A methionine near the end of a target helix is the landmark of this site, with four side chains of the starting binder gathered around it. The target is an Asp23/Gls24 family envelope stress response protein from Anaerococcus, and the binder is a 90-residue minibinder. All structures and binding outcomes here are computed, with no measurements behind them.

Target sequence: MSGSFINGSVKIADEILDQIAVAAASDVYGVYCEDNQDKSFRLHKRNSKSKVKKHGENLHFTLDVNFDRNINVRKTVKKIQENVKNIVENMTGISVTRVDVNVGNLEI

Starting binder: SPVVVVEDLDELSPEELERIIEIARASGAPDENLRMLANLFRRFEELKRQSSARARRLRRIARRAMRLLLEEFGEAAPGIRVEIEEVEEQ

Predicted complex (target, then binder):
Amino acid sequence: MSGSFINGSVKIADEILDQIAVAAASDVYGVYCEDNQDKSFRLHKRNSKSKVKKHGENLHFTLDVNFDRNINVRKTVKKIQENVKNIVENMTGISVTRVDVNVGNLEI
Amino acid sequence: SPVVVVEDLDELSPEELERIIEIARASGAPDENLRMLANLFRRFEELKRQSSARARRLRRIARRAMRLLLEEFGEAAPGIRVEIEEVEEQ
């Protein structure tokens, strides 16, 4: 009887973690995610630009991002990984041990 | 009956947050979501005291995350009402 509320709330927490991760990644110079949030829209949708998974007490993120032209890919991926880890850990208190970054397109 | 109304995250008190957590817990919110709200609130309050561009960006992120959690609580718990205005970022 008690499982249905817990399951729904767990999914909501994952969506919030994903939104924090996307915001952290988008804060890195030259990085954008194509998800334009509609301020008048309050339905929770699955965030396809970030997928969080729990691994024990830790979080693993997989991010889909795009880079502007003339961006050092390796350096920028590392900055994304560091910034996502730092911001998520500082805001939630939950350890982040893996951030995988998929670059969907490069502006050529 | 007592209702906690959240209108402005900058003016949300620790006492109001504790009441929100109690009401949300009674309505079945999992501990993970309650801890996340508490951590976000603490960070939001810390960032309010800083004036750097980085602190403003982090506060904006925390505000958005807190708003999403609070809106979900308000839809699930009759003792919580959320009427937060959107604020343009600077």

That methionine, target Met91, meets binder Leu40 and Arg43 from helix 2 and Leu58 and Ile61 from helix 3. Target Ile16 is covered by binder Met36, Leu68 and Leu69. Salt bridges join binder Glu32 to target Lys54 and binder Arg57 to target Asp27. Every substitution is in the binder, and each trial is compared with the template, meaning the best design so far.

## Trial 1: Pro30 and Leu68

Pro30 to Asn with Leu68 to Ile leaves predicted affinity about the same, and the template stays. In its loop, Asn30 only grazes target Ser9, against which the proline rested. Ile68 still meets target Ile16, while binder Ile61 loses target Met91. Together these changes appear to be tolerated.

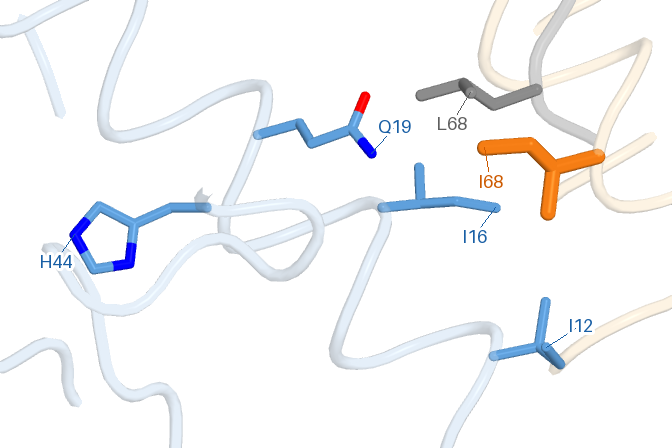
Leu68 to Ile, with the old side chain gray, the new one orange, and target Ile12, Ile16, Gln19 and His44 blue. Only one of the repeated predictions is pictured each time, with dashes for its possible hydrogen bonds; only those that persist from model to model count as bonds in the text.

## Trial 2: Met36

With Met36 to Arg, the binder is predicted to bind far more weakly. The helix 2 methionine lies against target Ile16, Leu17 and Thr92. The variant has no reliable modelled placement, so its contacts are unknown, but burying a charge in that largely nonpolar patch is a likely problem.

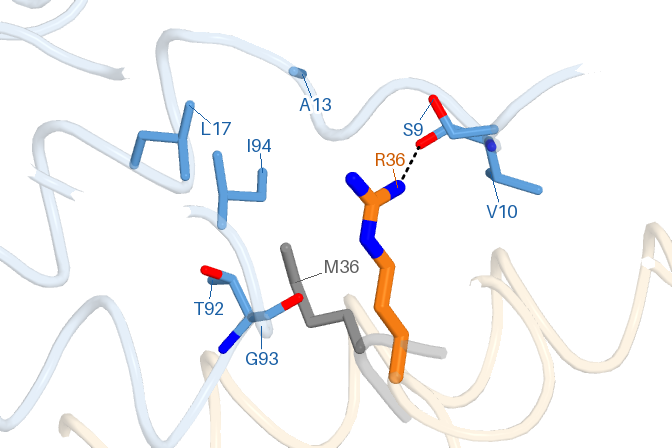
Met36 to Arg, shown with target Ala13, Leu17, Thr92 and Ile94.

## Trial 3: Leu40 and Glu86

Leu40 to Arg plus Glu86 to Asp scores far below the template. Leu40, on helix 2, contacts target Met91, whereas the loop residue Glu86 has no lasting partner on the target. The new complex cannot be modelled with confidence. A charge beside the methionine is the likelier cause, though the two substitutions are not separated.

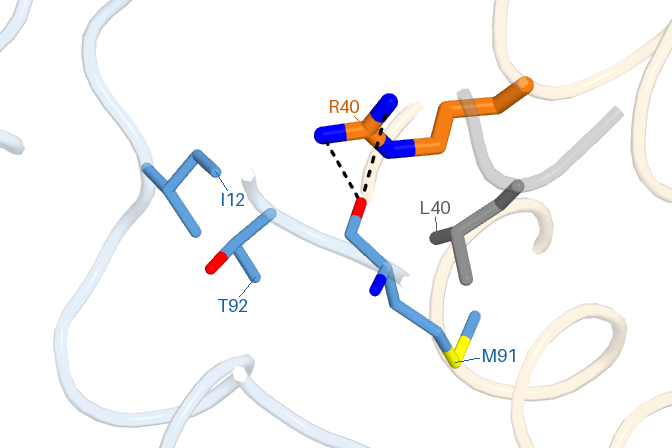
Leu40 to Arg, shown with target Ile12, Met91 and Thr92.

## Trial 4: Arg64

Arg64 to Asn gives higher predicted affinity and becomes the template. The arginine on helix 3 only brushes target Gln19, while the shorter asparagine settles against target Phe41. Binder Arg67 gains a hydrogen bond to the Phe41 backbone, and binder Leu68 picks up target Phe41 and Arg42. Removing a long, charged side chain may let this stretch of the target come closer.

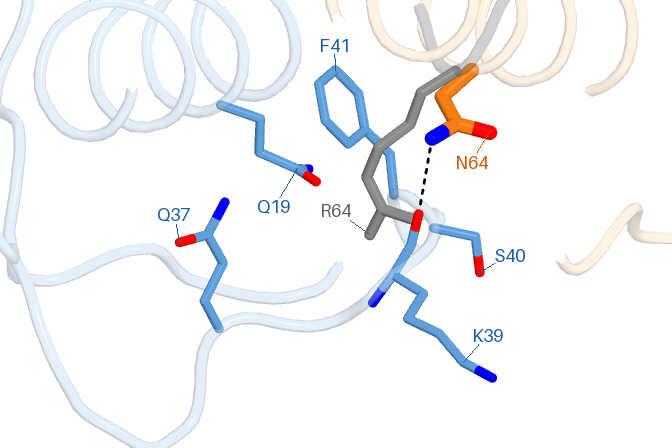
Arg64 to Asn near target Gln19, Lys39, Ser40 and Phe41.

## Trial 5: Arg54

After Arg54 to Trp, predicted affinity is much lower. This helix 3 arginine forms a salt bridge with target Asp27 and a hydrogen bond with target Asn83. Tryptophan lies against target Asp27 and Ile87 but makes neither polar link, and binder Ile61, Arg67 and Leu68 also lose contacts. Bulk seems a poor substitute for charge pairing here.

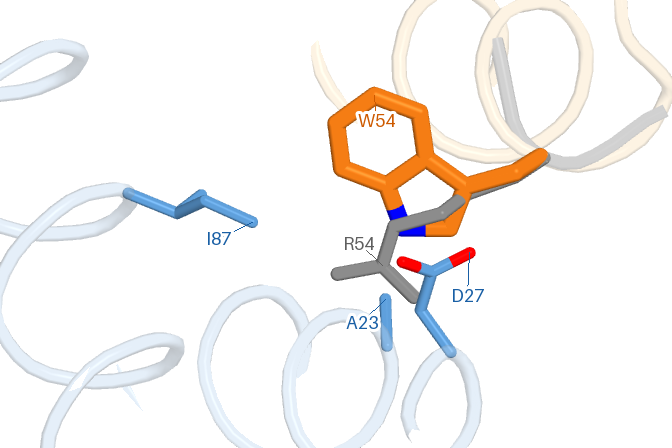
Arg54 to Trp near target Ala23, Asp27 and Ile87, with the old binder overlaid on the new pose.

## Trial 6: Ile61 and Leu68

The combination of Ile61 to Asn and Leu68 to Ile is predicted to bind much more weakly. On helix 3, Ile61 spans target Ile20, Ala23 and Met91, whereas asparagine hardly reaches Ala23. Ile68 keeps target Ile16 and Leu43 but gives up Phe41 and Arg42, and binder Arg67 loses its hydrogen bond. A polar residue at the hydrophobic position 61 is the main suspect, although Leu68 has more to lose now than in trial 1.

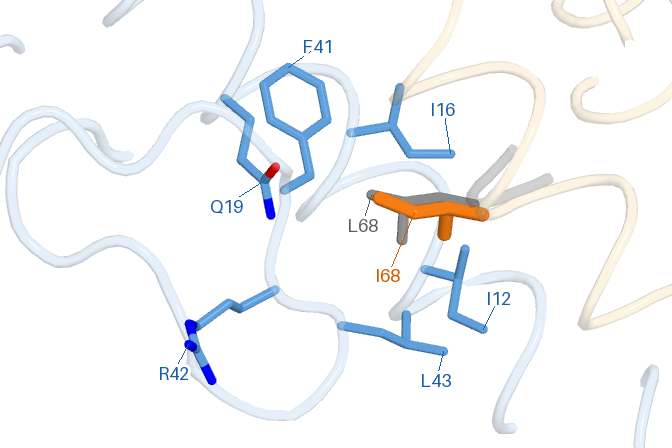
Leu68 to Ile among target Ile16, Phe41, Arg42 and Leu43.

## Trial 7: Asp10 and Met36

Asp10 to Asn together with Met36 to Leu scores above the template, and both are carried forward. Binder position 10 is in a loop with no stable target contact before or after. Leu36 keeps target Ile16 and Thr92 while letting go of Ala13 and Leu17, and binder Glu32 now touches Ala13. The less flexible leucine may fit better, but the pairing leaves the credit open.

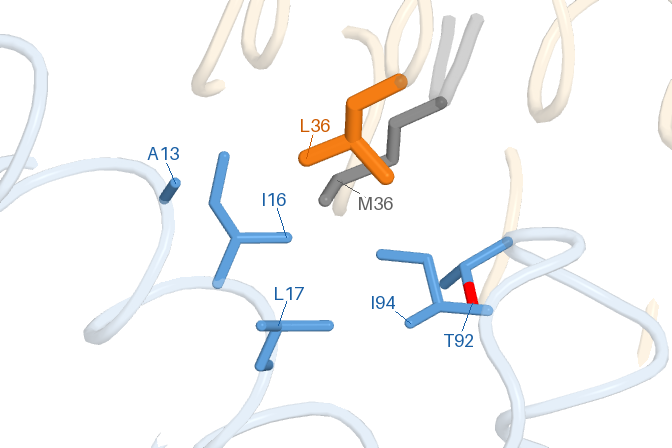
Met36 to Leu beside target Ala13, Ile16, Leu17 and Thr92.

## Trial 8: Asn33

Asn33 to Thr scores about level with the template and is not kept. The helix 2 asparagine makes a hydrogen bond to the backbone of target Ser9, which threonine scarcely reaches. That bond apparently adds little, perhaps because water can satisfy the same groups.

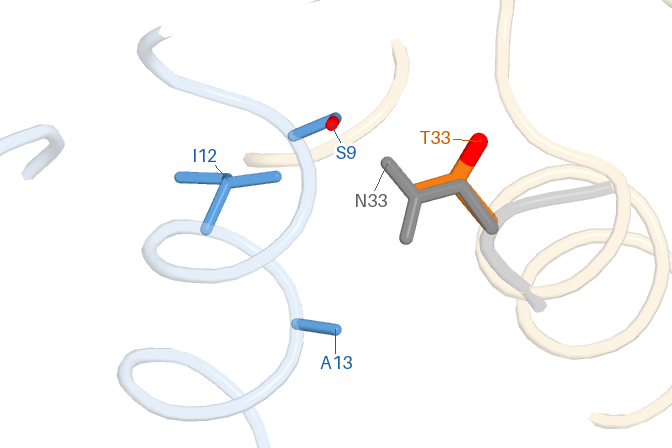
Asn33 to Thr near target Ser9, Ile12 and Ala13.

## Trial 9: Leu36 and Asn64

Leu36 to Met and Asn64 to Arg restore two starting residues, and predicted affinity is far lower. Met36 regains target Leu17, but Arg64 trades target Phe41 for a glancing contact with Gln19. Binder Glu32 loses target Ala13 and binder Leu68 loses target Arg42, while a backbone hydrogen bond appears between binder Leu40 and target Met91. Since Asn10 remains, it evidently cannot sustain the earlier gains alone.

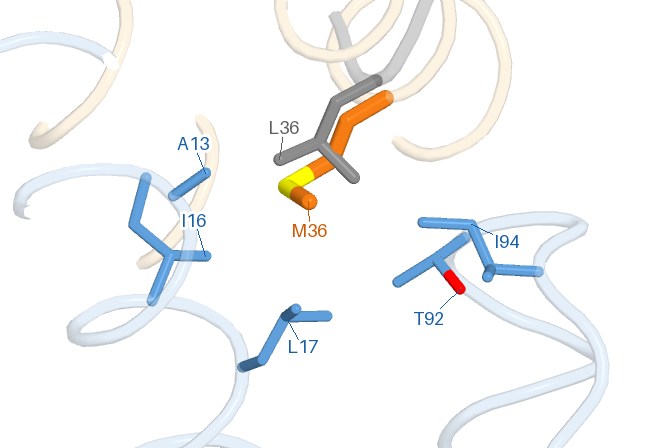
Leu36 to Met beside target Ala13, Ile16, Leu17 and Thr92.

## Trial 10: Glu72

Glu72 to Arg is predicted to bind more tightly and becomes the template. Both side chains reach from helix 3 to target Ile12, but arginine replaces a hydrogen bond to target His44 with a salt bridge to target Glu15. That charge match plausibly drives the gain. Elsewhere, binder Pro30 gains target Phe5 and binder Leu68 gains Glu15, while binder Leu40, Asn64 and Leu68 release target Met91, Phe41 and Arg42, respectively.

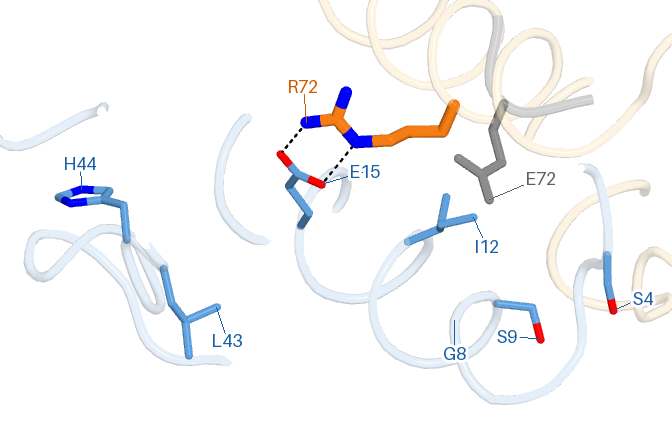
Glu72 to Arg with target Ile12, Glu15, Leu43 and His44.

## Trial 11: Glu75

For Glu75 to His, predicted affinity is lower. The helix 3 glutamate only skims target Gly3, and histidine finds no consistent partner, so direct contacts explain little. The effect may be indirect, as binder Ala24 loses target Phe5 and binder Leu68 loses target Glu15.

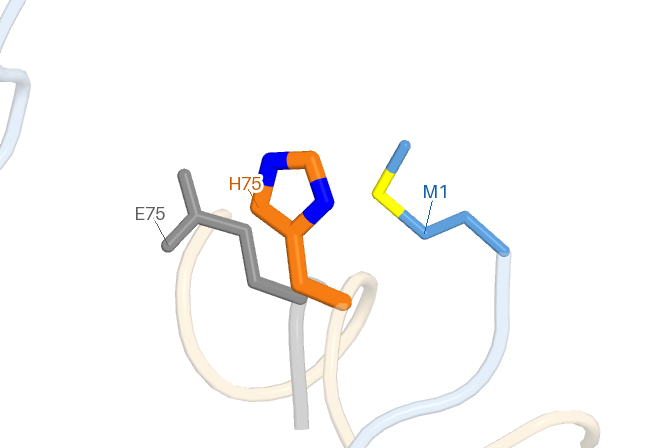
Glu75 to His, shown with target Met1.

## Trial 12: Leu36

Leu36 to Gln scores far below the template. Leucine here touches target Ala13, Ile16 and Thr92, and glutamine retains only Ala13. Binder Ala24 and Ser27 also come away from target Phe5, and binder Glu32 from Ala13. Glutamine is similar in size but polar, so this result, like the arginine in trial 2, suggests that the position needs a hydrophobic side chain.

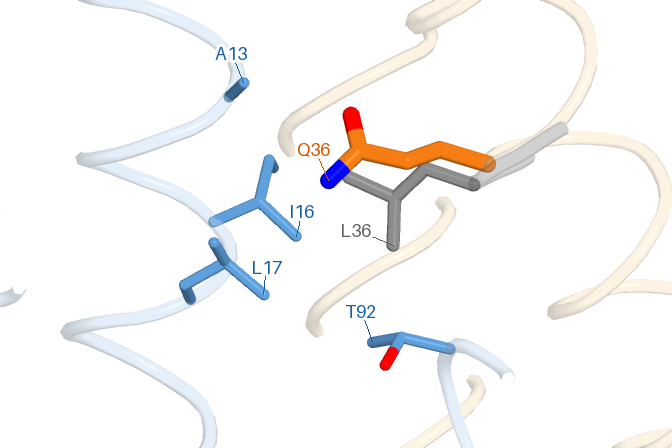
Leu36 to Gln beside target Ala13, Ile16, Leu17 and Thr92.

## Trial 13: Leu36 and Leu68

With Leu36 to Val and Leu68 to Ile, the binder is predicted to bind more weakly. Val36 reaches target Thr92 but no longer Ala13 or Ile16, and Ile68 holds target Ile16 without Glu15. Renewed contact between binder Leu40 and target Met91 does not make up the difference. Valine may be too short, and both new residues branch close to the backbone, which generally suits helices less well. Either could contribute.

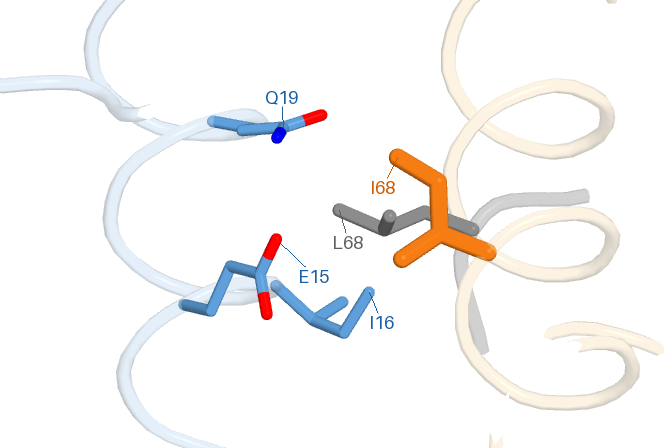
Leu68 to Ile next to target Glu15, Ile16 and Gln19.

## Trial 14: Glu32 and Ala62

Pairing Glu32 to Asp with Ala62 to Val lowers predicted affinity. On helix 2, Asp32 preserves the salt bridge to target Lys54, but both it and binder Leu36 lose target Ala13. On helix 3, Val62 contacts target Met91 as alanine does. The cost could come from the shorter acid or from crowding by valine.

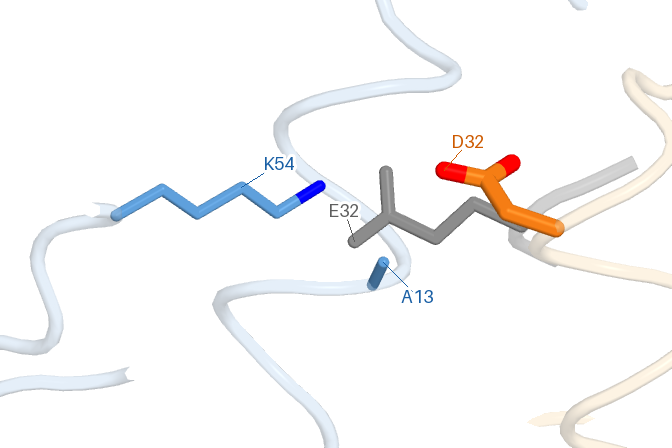
Glu32 to Asp with target Ala13 and Lys54.

## Trial 15: Pro78

Pro78 to Gln leaves predicted affinity essentially unchanged, so the template stands. The loop proline makes only marginal contact with target Ser2, and glutamine has none that persists. Binder Leu68 gains target Gln19, while binder Glu32 comes near the like-charged target Asp14. Position 78 looks peripheral.

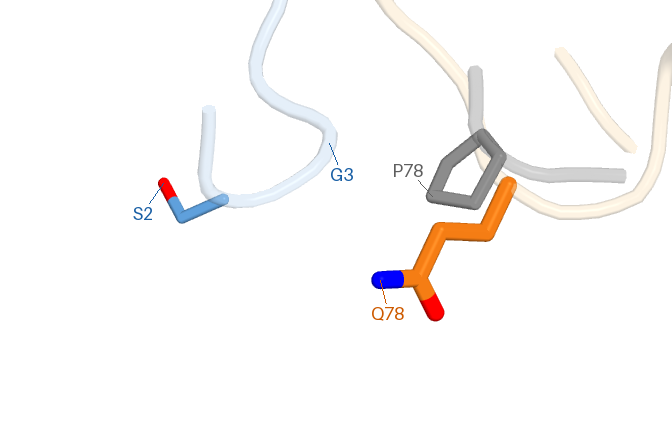
Pro78 to Gln near target Ser2 and Gly3.

## Trial 16: Ala29 and Asn39

Ala29 to Tyr with Asn39 to Tyr scores below the template. Loop residue 29 moves from target Phe5 to Ile12. On helix 2, Tyr39 covers target Met91, Thr92 and Gly93 but lacks asparagine's hydrogen bond to the Thr92 backbone. The binder shifts, gaining contacts at target Asn90 and Met91 while its Ala24, Ser27 and Pro30 all leave Phe5. One or both rings may be too large for the earlier fit.

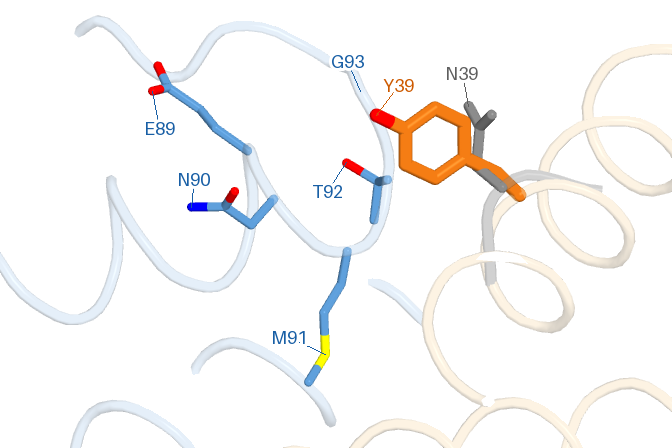
Asn39 to Tyr alongside target Asn90, Met91, Thr92 and Gly93.

## Trial 17: Ala77

Ala77 to Val scores on a par with the template and is not adopted. The loop alanine lightly touches target Gly3 and Phe5. Valine makes fuller contact with Phe5, but binder Ala24 and Ser27 lose theirs, so gain and loss may cancel.

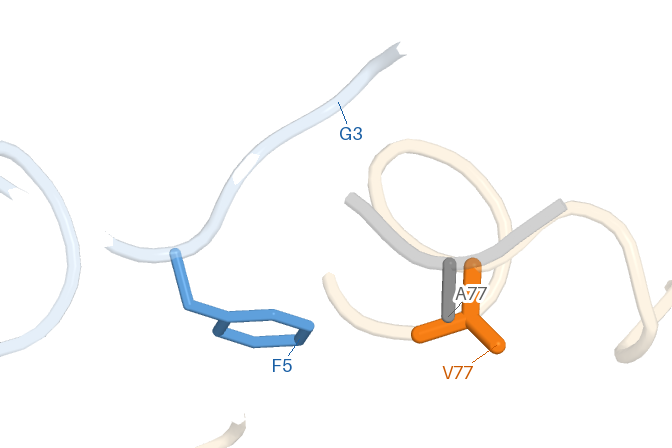
Ala77 to Val near target Gly3 and Phe5.

## Trial 18: Met66

With Met66 to Leu, predicted affinity is higher, and the substitution is kept. Neither side chain at this helix 3 position has a stable target contact. Binder Ile61 exchanges target Ile20 for Ile87, binder Leu68 adds target Gln19, and binder Glu32 approaches target Asp14. The helix may sit slightly differently, but the contacts give no clear explanation.

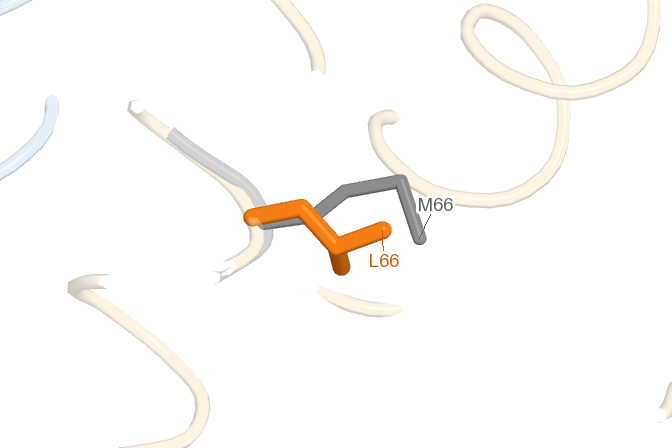
Met66 to Leu, with no target residue near enough to be drawn.

## The resulting design and what the predictions favor

The best design is the one from trial 18, which is predicted to bind far more tightly than the start and has a confidently modelled interface. It carries Asp10 to Asn, Met36 to Leu, Arg64 to Asn, Met66 to Leu and Glu72 to Arg.

Final binder: SPVVVVEDLNELSPEELERIIEIARASGAPDENLRLLANLFRRFEELKRQSSARARRLRRIARNALRLLLERFGEAAPGIRVEIEEVEEQ

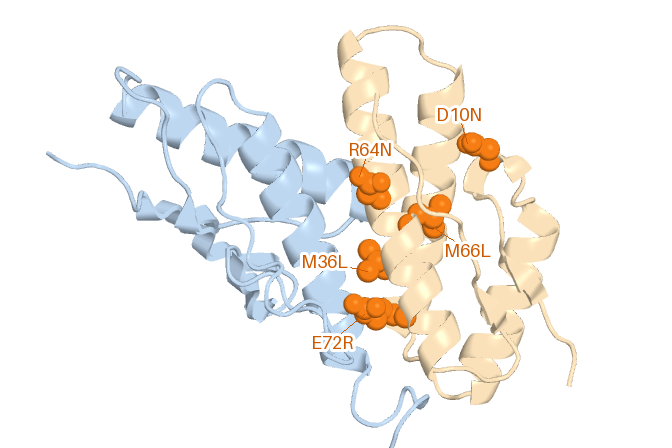
The final complex, with the target pale blue, the binder pale orange and side chains that differ from the start as orange spheres.

The predictions favor a hydrophobic center. Binder Leu36, Leu68 and Leu69 cover target Ile16, while binder Leu58, Ile61 and Ala62 surround target Met91. Position 36 is the best explored, and the leading designs have leucine there. Target Phe5 offers a further nonpolar anchor, enclosed by binder Ala24, Ser27, Ala29, Pro30, Phe73 and Ala76, most of which are small.

Around that center, they favor complementary charges: binder Arg72 for target Glu15, binder Glu32 for target Lys54, and binder Arg57 for target Asp27. Binder Arg54 is also worth keeping, judging by trial 5, although its salt bridge is not among the final contacts. Asparagine is preferred to arginine at binder position 64, and binder Asn39 supplies a hydrogen bond to the backbone of target Thr92. Binder Leu66 and Glu75 are favored for less clear reasons.

The predictions argue most clearly against charged or polar side chains at binder position 36 and tryptophan at 54. On the weaker evidence of paired substitutions, they also discourage arginine at 40, asparagine at 61, shorter side chains at 32 and 36, and added bulk at 29, 39 and 62.